Interviewer: The surface we're covering joins a stretch of strand to a helical patch rich in leucine and tryptophan. It belongs to an ATP-dependent zinc protease domain-containing protein, and our design is a 74-residue minibinder.

The target sequence is: MFKKKTAGLVEPITLINGKNQITVLGKFDTGAQRTSIDKTLFEKLKLKSIGEVEVKNIHGTSKRPLAELVLIIKGKRLAARVNVADRSLRKFKVLIGRSTIFNNFIVDITKSHNSPLVGDLNESLRNWGKR

The starting binder is: VRAKLERFHKLAVLAAYEGKDFSEEMNSIANELLESGEVPFELLEKIYEHLRIFGGNPEKARQFKERLDAAKRQ

In silico complex, binder last:
Amino acid sequence: MFKKKTAGLVEPITLINGKNQITVLGKFDTGAQRTSIDKTLFEKLKLKSIGEVEVKNIHGTSKRPLAELVLIIKGKRLAARVNVADRSLRKFKVLIGRSTIFNNFIVDITKSHNSPLVGDLNESLRNWGKR
Amino acid sequence: VRAKLERFHKLAVLAAYEGKDFSEEMNSIANELLESGEVPFELLEKIYEHLRIFGGNPEKARQFKERLDAAKRQ
């Protein structure tokens, strides 16, 4: 009924299209309406465009492909419609927007993003070097 | 040992953020680190968790964990 999972700002996101599957870190962003994935993930997963959306800004408009896929986040399997963006210069290749968060997650900003695995490994290497 | 840890970390970042498949090299380095006897078990557990989630080869990650658990019993 009100069963939502708690997610941190950064979580492993598994992206699935048929037999194609990739897991990467993704960022939860309550300021974004729609979930988006980088174009390289669209290509690697062999996703097909199901349409386009127009994205307007002060300087003009652009079109982004839409795709459908399955996401697994915190063990929750979700059918999602995402836009495809060029995130080549962004740290996170997957952005989880309100369209995916709604009714599925509570975002806990007190949880440390990217520190449980990659951040912790880097810190451990630093401490190891001091010995 | 330190150079191998630094190499593993570099590959781990690429796998986690970009989805690149370094499973063969990452598993090889992980096993060398375990066999060295010079790496704290705490760090080896973190290496295992990364292999399990992002490594792209669940069976090799499981094999690594089995070896790690066996080493901890000695």

How do they meet?

Designer: Binder helices 1 and 3 lie across the target, from Pro12 and the strand at Thr23 to Leu25, past Leu117, to the helical Leu121, Leu125 and Trp128. Every structure and outcome here is computed, with no confirmation by experiment. Each mutant is compared with its parent, the best design so far.

Interviewer: Will the target be bound less tightly after H9S, A15Q and F54W?

Designer: Yes, less tightly, by the prediction. In the parent, His9 rests on target Leu121, Asn122 and Leu125, Ala15 grazes the strand, and Phe54 sits against that strand, Pro12 and Leu117. The mutant can't be placed reliably. Serine may cover too little, or the larger residues may crowd the strand, but no swap can be singled out.

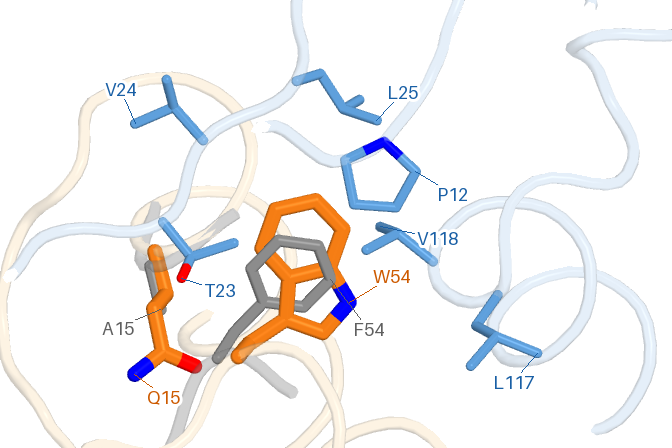
F54W and A15Q near target Pro12, Thr23, Val24, Leu25 and Leu117, with old side chains gray, new ones orange and target residues blue. Throughout, dashed lines are the polar contacts of just the one model drawn; the discussion ignores those that don't recur across predictions.

Interviewer: Is K46I something I'd regret ordering, binding-wise?

Designer: Not really; predicted binding is about unchanged. Binder Lys46, in helix 3, lies against target Asp120 and hydrogen-bonds to Ser124. Isoleucine leans on target Leu121 instead, apparently an even trade of polar for hydrophobic contact. The parent stays.

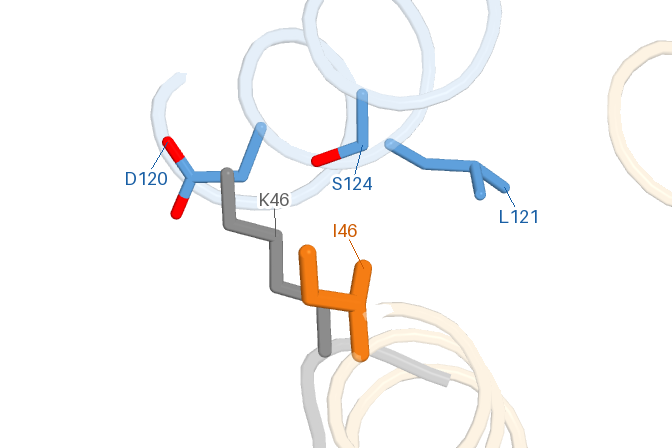
K46I with target Asp120, Leu121 and Ser124.

Interviewer: Suppose K20I were present. Would this become a poorer binder?

Designer: No, it's modelled as about as good as before. Either side chain in this binder loop only brushes target Lys44, which may be why it matters little. Binder His50 also loses contact with target Leu117, at no evident cost. The swap isn't kept.

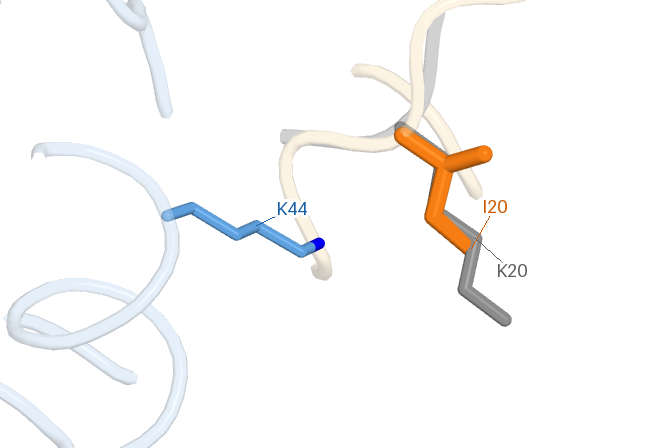
K20I beside target Lys44.

Interviewer: Will the target be held less tightly after Y17V?

Designer: Yes, the predicted hold is weaker. Binder Tyr17, in helix 1, spreads over target Leu25, Lys91 and Phe92, whereas valine only skims that area. It probably lacks the reach and broad face of the ring.

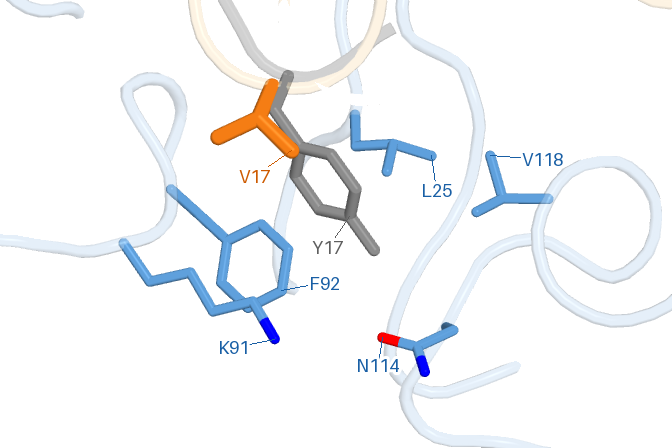
Y17V with target Leu25, Lys91 and Phe92.

Interviewer: Would I regret ordering A15F?

Designer: Probably; computed binding gets far worse. Binder Ala15, in helix 1, just reaches target Thr23 and Val24, and with phenylalanine no dependable bound arrangement emerges. I infer that there's too little room for a ring beside the strand.

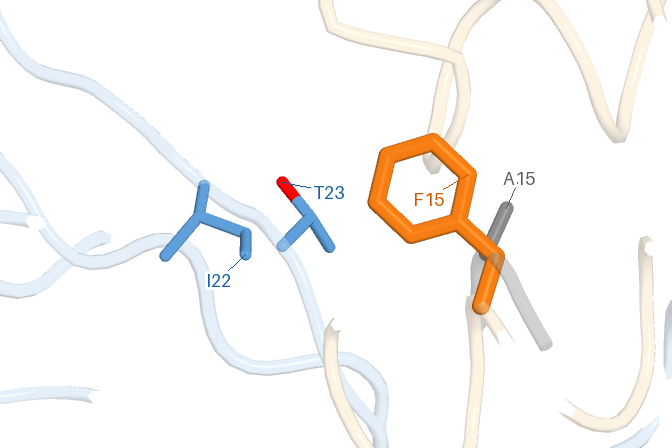
A15F beside target Ile22 and Thr23.

Interviewer: Suppose we had A16Y. Would the binder be poorer?

Designer: Yes, far poorer in the prediction. Binder Ala16 nestles against target Leu25, and their backbones share a hydrogen bond. The tyrosine mutant has no trustworthy placement. A backbone bond needs a close approach, which a bulky side chain likely prevents.

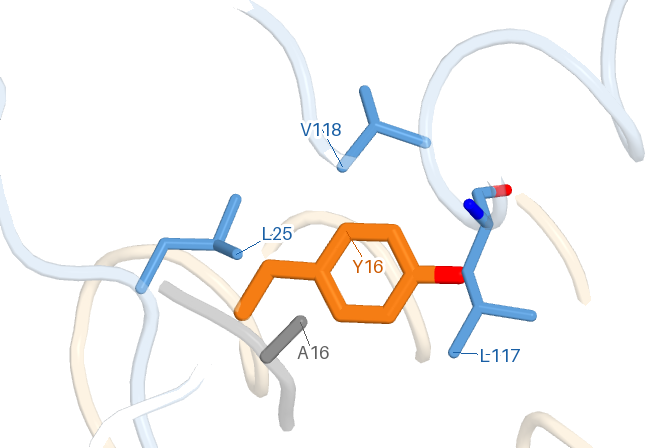
A16Y with target Leu25, Leu117 and Val118.

Interviewer: Will binding be looser after E6K, L43V and F54Y?

Designer: Yes, it's expected to be much looser. In the parent, Glu6 grazes target Leu125, while in helix 3 Leu43 meets target Leu121 and Phe54 sits against the strand. Where the mutant would sit is uncertain. Tyrosine's hydroxyl may suit that largely nonpolar site badly, but as with F54W, the accompanying swaps could be responsible.

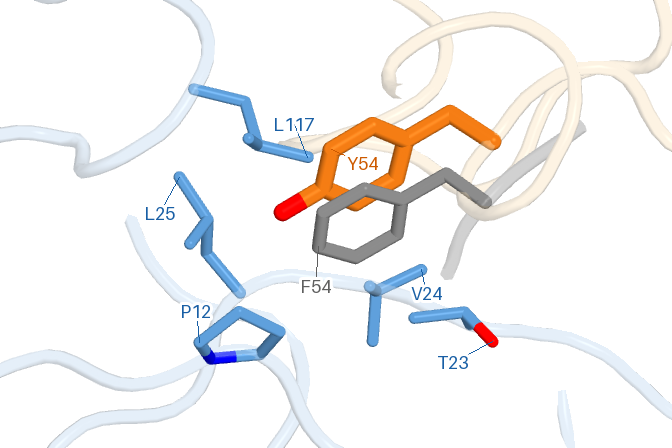
F54Y among target Pro12, Thr23, Val24, Leu25 and Leu117.

Interviewer: Is a mutant with F8S, E18I and K46Y one I'd regret ordering?

Designer: Probably; predicted binding falls sharply. The parent's Phe8 covers target Leu121, its Glu18 lies near target Lys44 and Lys93, and its Lys46 bonds to target Ser124. No convincing complex emerges for the mutant. Losing the ring on Leu121 is a plausible cause, though so is losing a negative charge near those lysines or adding tyrosine's bulk.

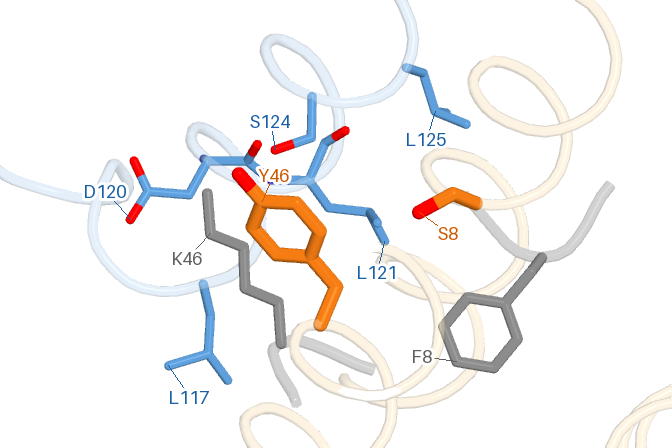
K46Y and F8S laid onto the parent's pose, near target Asp120, Leu121 and Ser124.

Interviewer: Suppose E49K were present. Would that make a poorer binder?

Designer: No, about as good as before, as computed. Binder Glu49, in helix 3, hardly reaches target Leu117. Lysine settles against it, but binder His50 loses its own contact there, so the changes may cancel. The parent stays.

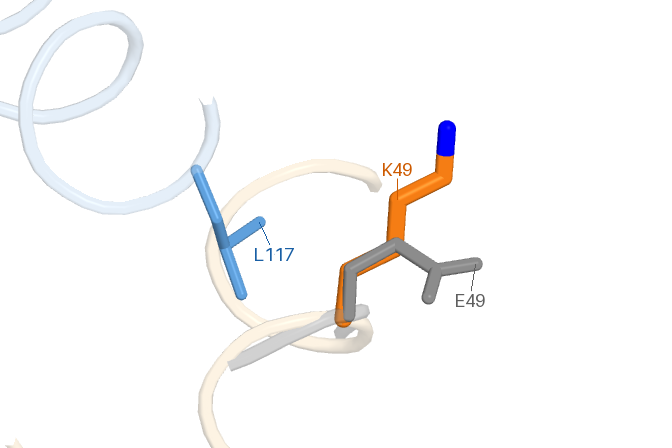
E49K beside target Leu117.

Interviewer: Will the target be bound less tightly after A12L?

Designer: No, about equally tightly in the prediction. Binder Ala12, in helix 1, has a glancing contact with target Val118, and leucine has one with Leu121. The extra bulk seems to fit without adding useful packing, and it isn't kept.

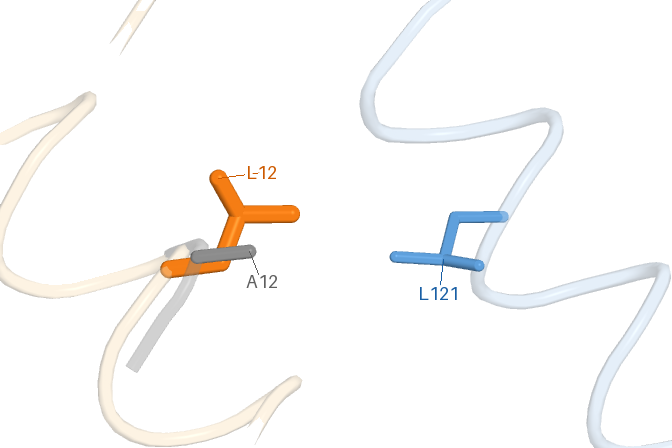
A12L beside target Leu121.

Interviewer: Is H50V something I'd regret ordering?

Designer: No, it improves predicted binding, and this mutant becomes the parent. Valine in helix 3 rests on target Leu117, as histidine does. Elsewhere, binder Arg2 and His9 gain hydrogen bonds to the backbones of target Leu125 and Val118 respectively, and binder Leu43 reaches target Trp128. A compact nonpolar residue probably suits the leucine better and lets the whole binder settle.

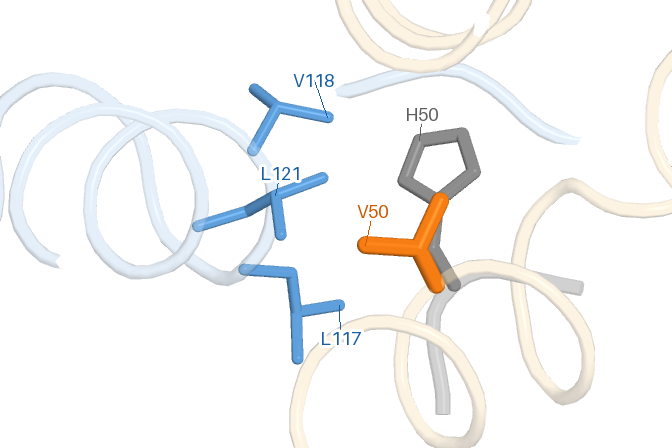
H50V with target Leu117, Val118 and Leu121.

Interviewer: Suppose E49K, R52K and I53V were added. Would the binder become poorer?

Designer: No, it's predicted to be better, and all three carry forward. In binder helix 3, position 49 still grazes target Leu117, position 52 has no lasting target contact, and Val53 lies on target Pro12 and Leu117 as isoleucine does. These contacts don't explain the gain. E49K alone is neutral in the earlier parent, but that doesn't settle which swap helps here.

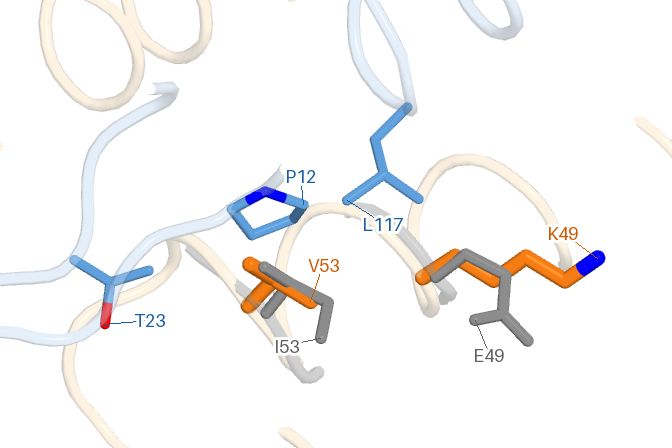
I53V and E49K with target Pro12, Thr23 and Leu117.

Interviewer: Will the target be held less tightly after V1F?

Designer: Yes, less tightly, as modelled. In the current parent, Val1 at the chain's tip rests on target Trp128, while phenylalanine finds no stable contact. Aromatic rings can stack well, but this one apparently isn't positioned to do so.

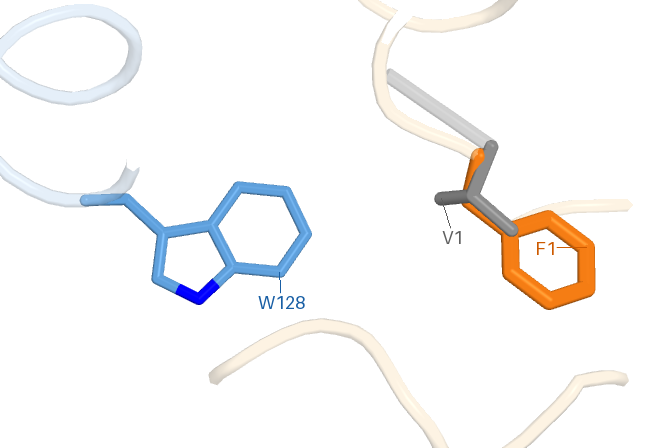
V1F near target Trp128.

Interviewer: Would I regret ordering V13K, K20I and E42D together?

Designer: Probably; expected binding gets worse. Binder Lys13, in helix 1, presses on target Val118, which valine only brushes. Binder position 20 still skims target Lys44, and position 42 stays without a steady partner. Meanwhile binder Val1 leaves target Trp128, and binder His9 loses its bond to Val118. Since K20I is neutral in the earlier parent, I suspect the charge beside hydrophobic Val118, though V13K isn't isolated.

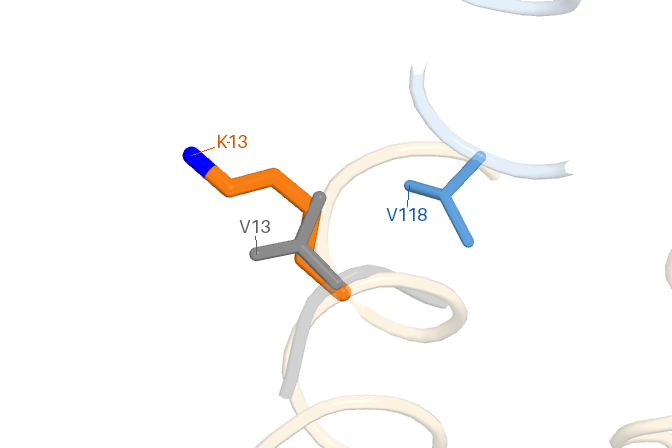
V13K beside target Val118.

Interviewer: Suppose K60R were present. Would we have a poorer binder?

Designer: No, one predicted to be about as good. Neither residue at this helix 4 position keeps contact with the target, and the positive charge is preserved. The parent stays.

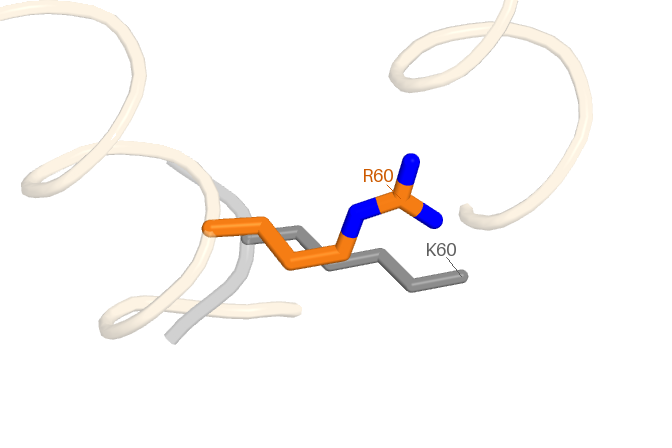
K60R, with no target residue close enough to be drawn.

Interviewer: Will the target be bound less tightly after L5R?

Designer: Yes, computed binding is weaker. Binder Leu5, in helix 1, lies on target Leu125 and Trp128, and arginine does too. Binder Ile47 and Phe54 pick up contacts with target Leu121 and Pro12 respectively. But binder Arg2 and His9 lose their hydrogen bonds to the target backbone, and His9 leaves Leu121. Accommodating a charge on this hydrophobic patch may shift the helix.

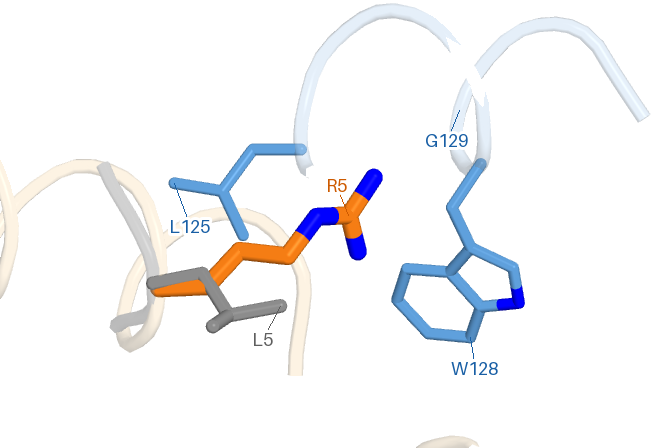
L5R with target Leu125, Trp128 and Gly129.

Interviewer: Which design comes out best overall?

Designer: The one carrying E49K, H50V, R52K and I53V. It's predicted to bind far better than the start, with a confidently modelled interface.

Its sequence is: VRAKLERFHKLAVLAAYEGKDFSEEMNSIANELLESGEVPFELLEKIYKVLKVFGGNPEKARQFKERLDAAKRQ

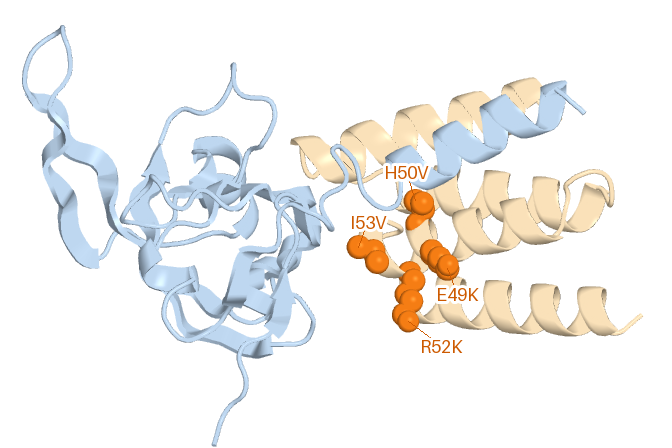
The whole final complex, with the target pale blue, the binder pale orange and the side chains that differ from the start as orange spheres.

Interviewer: So what does this target want from a binder?

Designer: The predictions favor hydrophobic cover for target Leu121, Leu125 and Trp128, supplied by binder Val1, Leu5, Phe8, Pro40 and Leu43, with Arg2 and His9 hydrogen-bonding to the target backbone. Beside the strand, they favor small residues at binder positions 15 and 16, followed by the ring of Tyr17 reaching target Leu25, Lys91 and Phe92. Around target Leu117, they favor compact, nonpolar binder Val50, with Val53 and Phe54 alongside, though the swaps at those last two come only in combinations.

They argue against large rings at binder positions 1, 15 and 16, shrinking Tyr17, and a positive charge at position 5 or, less certainly, 13. Binder positions 12, 20, 46 and 60 tolerate the single swaps tried, with no predicted gain.